# Reworking a minibinder for a MafI family immunity protein

Our target was a MafI family immunity protein from Actinomycetes.

Target sequence: MDAVEYTAEIKELLEESLISTPSVAVDVRDLLVAGEFSLAFDTMCSWIYEDELPISSDFYERLVRLSEDLGSHDLITLMHELVTG

Starting minibinder: SEQIRLLRKLERILERVEDGDPSDKELDEYLKEIRKILKKIKKLGEETDDEDDKRFYAYLREFARRLYRIIQDKRREFRRERRRRRRERRRQ

Backbone model:
Amino acid sequence: MDAVEYTAEIKELLEESLISTPSVAVDVRDLLVAGEFSLAFDTMCSWIYEDELPISSDFYERLVRLSEDLGSHDLITLMHELVTG
Amino acid sequence: SEQIRLLRKLERILERVEDGDPSDKELDEYLKEIRKILKKIKKLGEETDDEDDKRFYAYLREFARRLYRIIQDKRREFRRERRRRRRERRRQ
């Protein structure tokens, strides 16, 4: 994936997530503008996991694919417990 | 110079994180400052043709990335503990 594709995918996941804290969206977008896609992805995943926000199996599969592409594996195994449906 | 100023900012944040026992709020402020530094490094790197400058900005970027992850890990621990306390209070 290139920079445009990473930005679009992370923004789409962020918008589809149950993250309700507006500052998280700003933080993630700042990192995307800086070209820091792995940090942006990790920031988003950290908030989902720490707030125990439910995710669909499709959402989780998209996280897994993106994590493999970015090399960001820290939370992904743990986040499987958040899958509903 | 701007390069040295950015380096000193990152070093100061690292010192505060390692020695200062920062609060959750202070950690959020450090993360915000590092994001500004990363944006500035990207812009400065795009504006220069000097190979020594580009090498220095690559060094600063790696430093900032590592520091950002250290701070994120600390913030995650604070949030996890706070959430645990809230759940215990609701059960009581």

Every structure here was computed, and every effect on binding was judged from the predicted interface rather than measured.

## The two helices facing the target

Let's begin with K42Q/R83E, which was predicted to reduce binding sharply. On the binder's second helix, Lys42 had rested against target Ala34 and Gly35, and glutamine reached only Ala34. On the third helix, Arg83 had made a hydrogen bond to the backbone of target Glu50 and a salt bridge with Asp51, whereas glutamate found no lasting partner. Those acids may have repelled it, though we could not separate the substitutions.

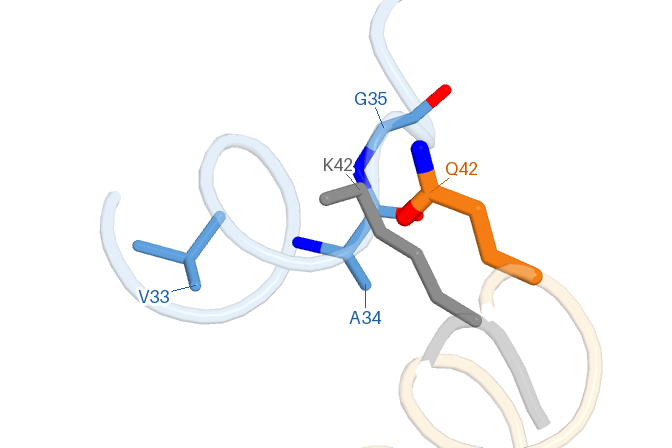
Binder K42Q beside target Val33, Ala34 and Gly35, with the old side chain gray, the new one orange and target residues blue. Only one of the repeated predictions is pictured each time, with dashes for its possible hydrogen bonds; the text counts only contacts that most of the models share.

So, L38G/K39Q/R65F/R87H versus the starting design: the mutant was expected to bind far more weakly. Binder Leu38 had touched target Glu36, while binder Lys39, Arg65 and Arg87 had paired with target Asp30, Glu36 and Glu52, respectively. The mutant could not be placed reliably, so blaming the lost charge pairs was only an inference.

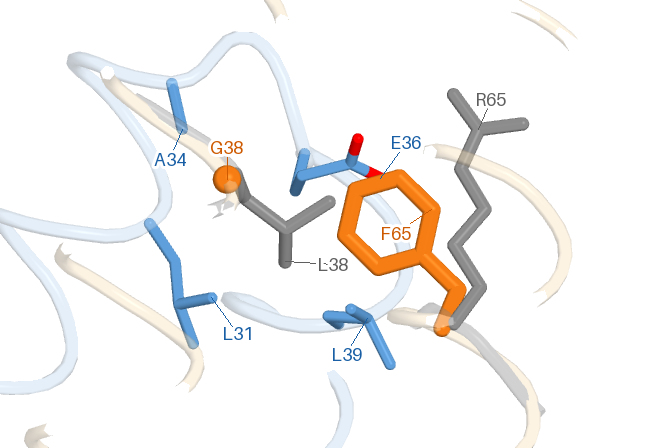
R65F and L38G near target Leu31, Ala34, Glu36 and Leu39, with the mutant laid onto the earlier design's pose.

Binding was next computed for Y68R/R80K, and the pair hurt it badly. Tyr68, on the binder's third helix, had lain against target Leu31 and Leu39, while binder Arg80 only grazed target Tyr49. No dependable arrangement emerged, but a charged arginine seemed a poor replacement for an aromatic ring beside leucines.

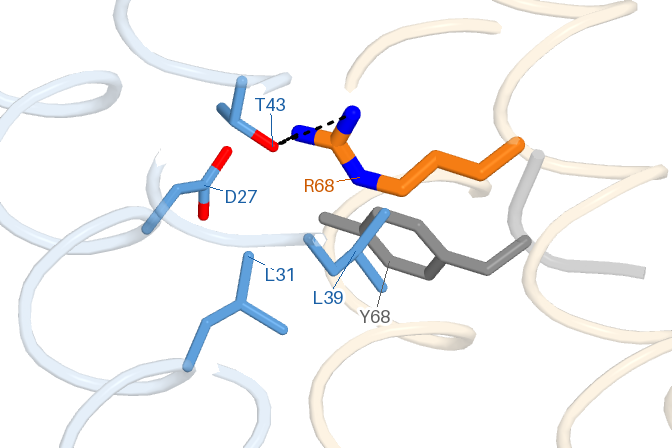
Y68R among target Asp27, Leu31, Leu39 and Thr43.

In the R65H/R83Y mutant, the modelled hold on the target was much weaker than in the starting design. Binder His65 traded a salt bridge with target Glu36 for a hydrogen bond and touched target Leu39, and binder Arg61 took over the bridge. Binder Tyr83 lost the contacts with target Glu50 and Asp51, perhaps the costlier change.

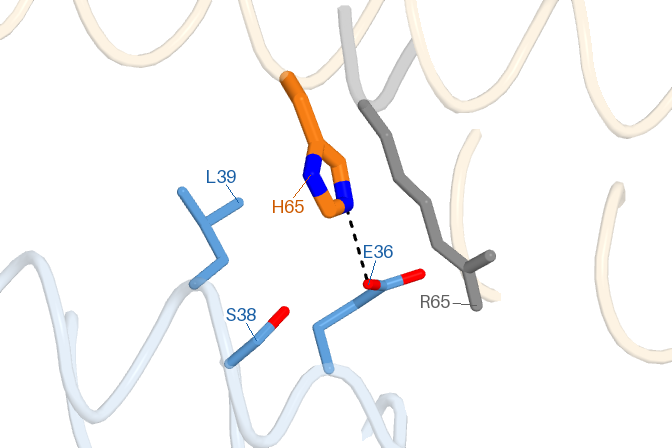
R65H next to target Glu36, Ser38 and Leu39.

The predicted affinity of R35H/R83A, again set against the start, came out far behind. On the binder's second helix, Arg35 had formed salt bridges with target Asp27 and Asp30. The shorter, mostly neutral histidine reached only Asp30, bonding to its backbone, and binder Lys39 lost its own bridge to that acid. Binder Ala83 held nothing steadily. New contacts, including binder Arg75 pairing with target Asp27, apparently did not compensate.

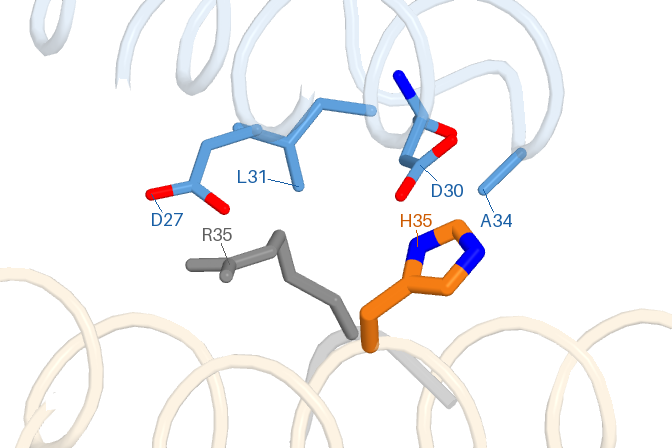
R35H beside target Asp27, Asp30, Leu31 and Ala34.

In the same binder, R35H/K42W/R69L/Q72Y cut predicted binding severely. Besides altering the second helix, it removed third-helix side chains with polar partners: Arg69, paired with target Asp42, and Gln72, hydrogen-bonded to target Thr43. The resulting complex was too uncertain to tell us which loss mattered.

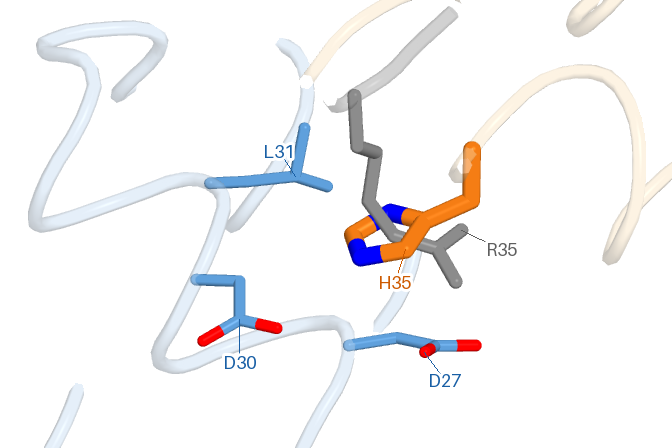
R35H with target Asp27, Asp30 and Leu31.

Then came R61Y/Q72K/R76Y/R87K, and compared with the start, this mutant was modelled to bind far less tightly. Binder Arg61 had only brushed target Glu36, but binder Gln72, Arg76 and Arg87 had made polar links to target Thr43, Ser46 and Glu52, respectively. Without a trustworthy placement, we could not say what their replacements did.

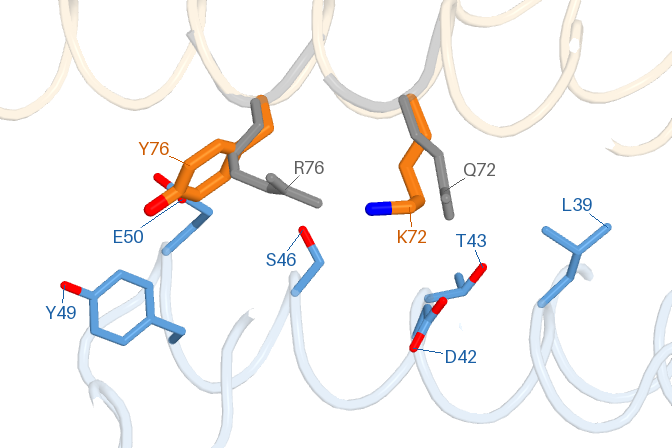
R76Y and Q72K near target Asp42, Thr43, Ser46 and Glu50, with the mutant laid onto the earlier design's pose.

Binding was predicted for K42D/R65F/R76K/R83L, and it suffered heavily, with no clear position for the binder. The substitutions removed the arginines paired with target Glu36 and Asp51, shortened the side chain that had reached target Ser46, and added an acid. Shedding so much positive charge plausibly suited this acidic surface poorly.

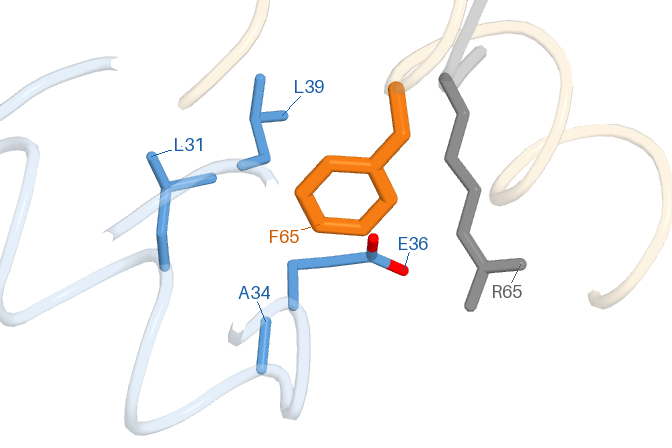
R65F near target Leu31, Ala34, Glu36 and Leu39.

## Around target Tyr49 and Glu50

In the K32Q/R80I mutant, the predicted bond with the target was stronger than in the starting design. Binder position 32 had no steady contact before or after. On the third helix, Ile80 settled against target Tyr49, which arginine had merely skimmed, and a branched hydrocarbon plausibly suited that ring. Binder Arg75 also gained a salt bridge with target Glu50, while binder Arg35 lost its bridge to target Asp30. Neither substitution could take the credit alone, and both went forward in the best design so far.

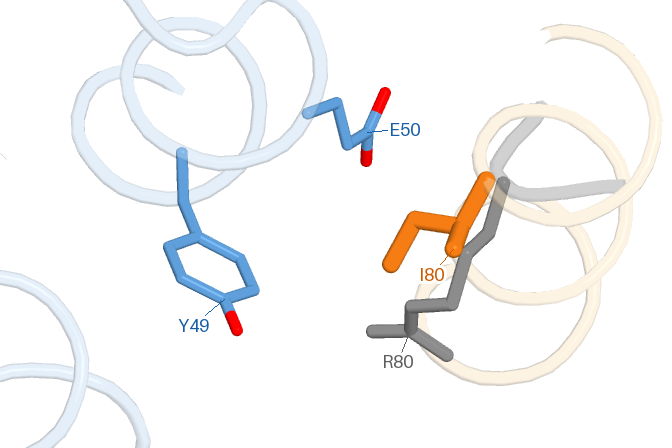
R80I beside target Tyr49 and Glu50.

The computed affinity of K39Y/R76K, set against that new design, came out behind. Binder Tyr39 lay against target Val33 and Ala34 but gave up the salt bridge with Asp30. Binder Arg76 had by now been reaching target Ser46, Glu50, Asp74 and Leu75, and lysine kept only Glu50. Binder Arg75 lost its new bridge too. Lysine preserved the charge, so arginine's reach and broad hydrogen-bonding tip may have mattered.

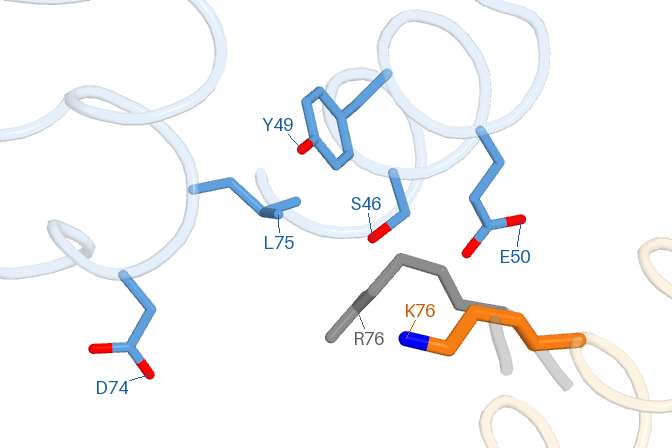
R76K among target Ser46, Tyr49, Glu50, Asp74 and Leu75.

Added to the best design so far, D21N/R35M/I71V/R76F was predicted to reduce binding greatly. Binder positions 21, in a loop, and 71, on the third helix, had no stable target contact either way. Binder Met35 still touched target Asp27 and Leu31, and binder Phe76 lay against target Tyr49, Glu50 and Leu75. Neither could keep the old salt bridges, to target Asp27 and Asp74, which suggested that packing alone was insufficient. Binder Arg83 also lost its backbone bond to target Glu50.

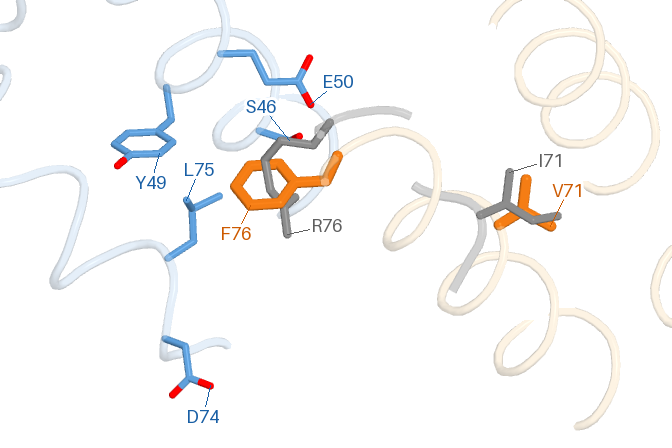
R76F and I71V, shown with target Ser46, Tyr49, Glu50, Asp74 and Leu75.

## The target surface from Asp27 to Leu39

So, K39L/Y68K/R75F/R87E versus the best design so far: the mutant was expected to bind far more weakly, and its placement was unresolved. It took away the binder's partners for target Asp30, Glu50 and Glu52, reversing the charge opposite Glu52. It also put a charge where binder Tyr68 had covered target Leu31 and Leu39. Any of these could have contributed.

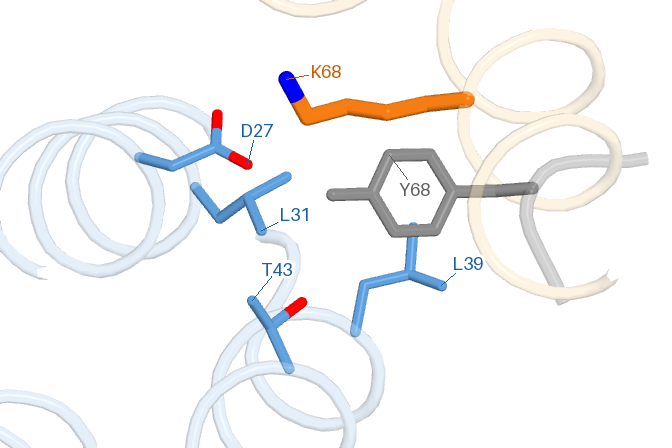
Y68K among target Asp27, Leu31, Leu39 and Thr43.

Binding was modelled for R35Y/K42V, which set it back a long way. Binder Tyr35 hydrogen-bonded to target Asp30 and still touched Leu31, but the salt bridge with Asp27 was gone. Binder Val42 scarcely reached target Ala34, where lysine had stretched along Val33 to Gly35. Binder Lys39 also let go of target Asp30 and Ala34, as though this stretch of the second helix had loosened.

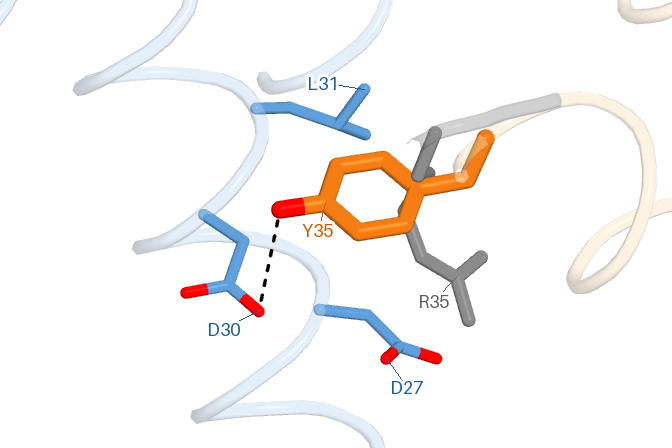
R35Y next to target Asp27, Asp30 and Leu31.

In the E29S/K39L/R65Q/Q72L mutant, the computed grip on the target was stronger than in the best design so far. Binder position 29 remained without a steady partner. The binder's new Leu39 gave up the salt bridge with target Asp30 and rested on Val33 and Ala34, a nonpolar match. Binder Gln65 held target Glu36 by a hydrogen bond instead of a salt bridge. Binder Leu72 lost the hydrogen bond to target Thr43 but fitted against Asp42 and Ser46. Meanwhile, binder Arg69 gained a hydrogen bond to target Ser38, and binder Arg76 met target Tyr49.

All four substitutions were carried forward. Notice that K39L had also appeared in a mutant that fared very poorly, so a group's result was no verdict on each member.

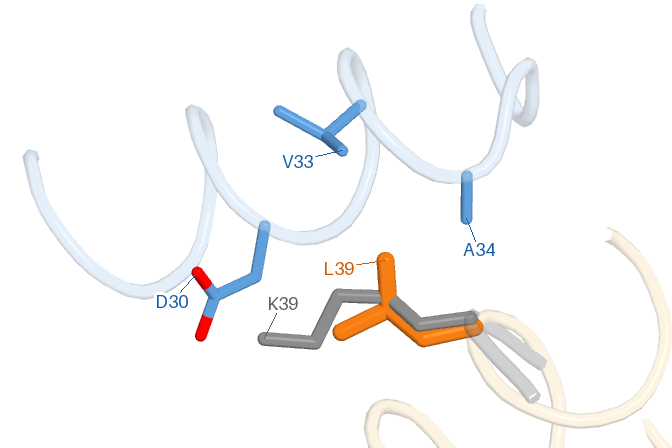
K39L beside target Asp30, Val33 and Ala34.

The predicted affinity of L39V/Q65L/R69T/R76Q, set against this updated design, came out far behind. Binder Val39 touched target Asp30 and Val33 but no longer Ala34, and binder Leu65 could not hydrogen-bond to target Glu36. Binder Thr69 and Gln76 kept none of the arginines' contacts. The whole binder shifted, its Leu38 and Leu72 losing their packing while its Arg83 and Arg87 found new partners. The replaced arginines may have helped hold it in register.

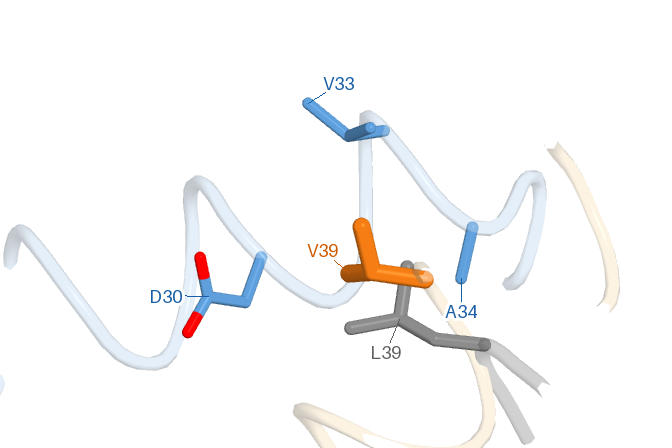
L39V with target Asp30, Val33 and Ala34.

## Along the binder's third helix

In this binder, L39I/R61A/R79V/R87M lowered predicted binding. Binder Ile39 touched target Asp30 in place of Val33 and Ala34, hinting that shape mattered there as well as greasiness. Binder Ala61 and Met87 lost the salt bridges with target Glu36 and Glu52. Binder Arg79 had lain along target Trp47 and paired with Glu50 and Asp51, whereas valine merely touched Glu50. Binder Ile80 also came away from target Tyr49.

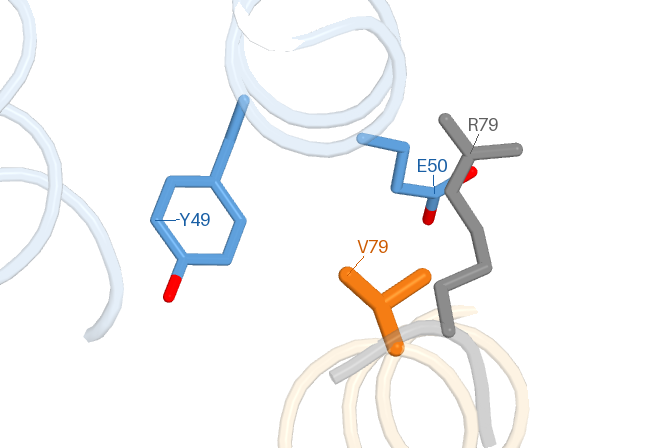
R79V near target Tyr49 and Glu50, with the old binder laid onto the new pose.

Now take R35W/L39N/R69L/R76A versus the best design so far: the mutant was predicted to bind much more weakly. It removed the binder's charged partners for target Asp27 and Asp42, put a polar group opposite target Val33 and Ala34, and trimmed the side chain that had reached target Tyr49, Glu50 and Leu75. No convincing complex emerged, so the old contacts were our only clues.

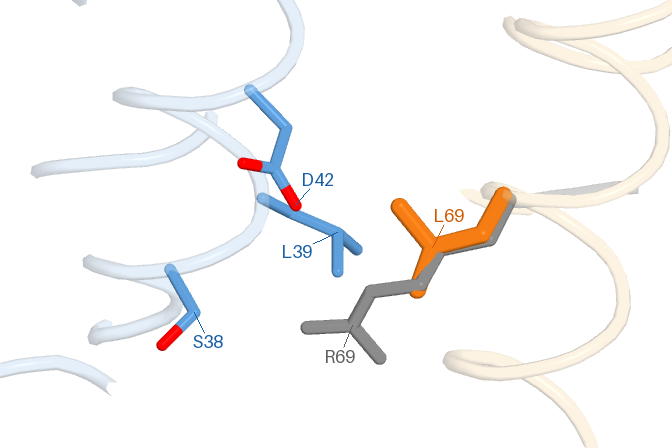
R69L beside target Ser38, Leu39 and Asp42.

Binding was computed for R76H/R79N, and the pair hurt it. Binder His76 kept target Tyr49 but lost Glu50 and Leu75. Binder Asn79 hydrogen-bonded to target Glu50, giving up the salt bridges with Glu50 and Asp51 and the contact with Trp47. Shorter polar side chains seemed to do only part of the arginines' job.

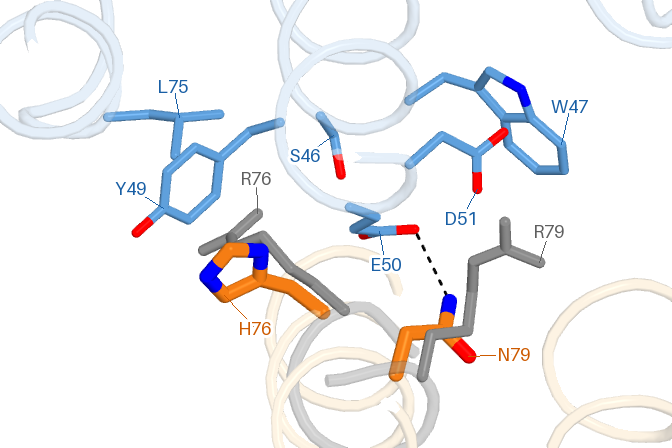
R76H and R79N among target Ser46, Trp47, Tyr49, Glu50, Asp51 and Leu75.

## The interface as a whole

The best design overall carried E29S/K32Q/K39L/R65Q/Q72L/R80I. Its interface was modelled with confidence, and its predicted binding was far better than that of the start.

Final sequence: SEQIRLLRKLERILERVEDGDPSDKELDSYLQEIRKILLKIKKLGEETDDEDDKRFYAYLREFAQRLYRIILDKRREFRIERRRRRRERRRQ

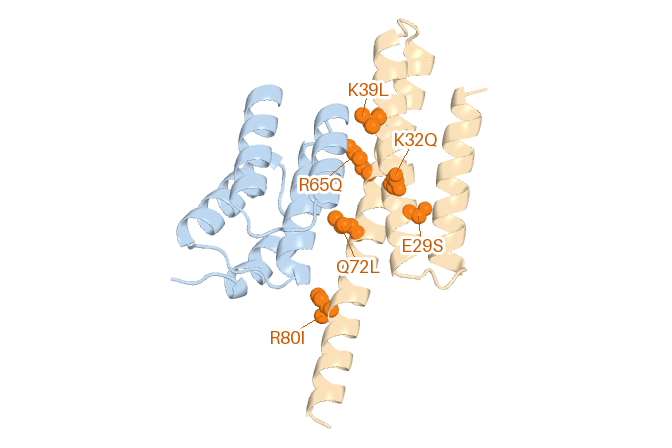
The whole final complex, with the target pale blue, the binder pale orange and side chains that differ from the start as orange spheres.

So what did this target want? Substitutions always came in groups, so each preference was an inference. Above all, the predictions favored long, positive side chains facing the target's acids: binder Arg35 at Asp27, Arg69 at Asp42, and Arg75, Arg76, Arg79, Arg83 and Arg87 around Glu50 to Glu52. At target Glu36, a neutral hydrogen-bond donor, binder Gln65, was acceptable with binder Arg61 supplying the charge.

Between those charges, the predictions favored close packing: binder Tyr68 on target Leu31 and Leu39, binder Leu39 and Lys42 on target Val33 and Ala34, binder Leu72 against target Asp42 and Ser46, and binder Ile80 on target Tyr49. They disfavored binders with acids at positions 42, 83 or 87, a positive charge in place of Tyr68, or shorter or uncharged replacements for the arginines at 35, 69, 76, 79 and 83.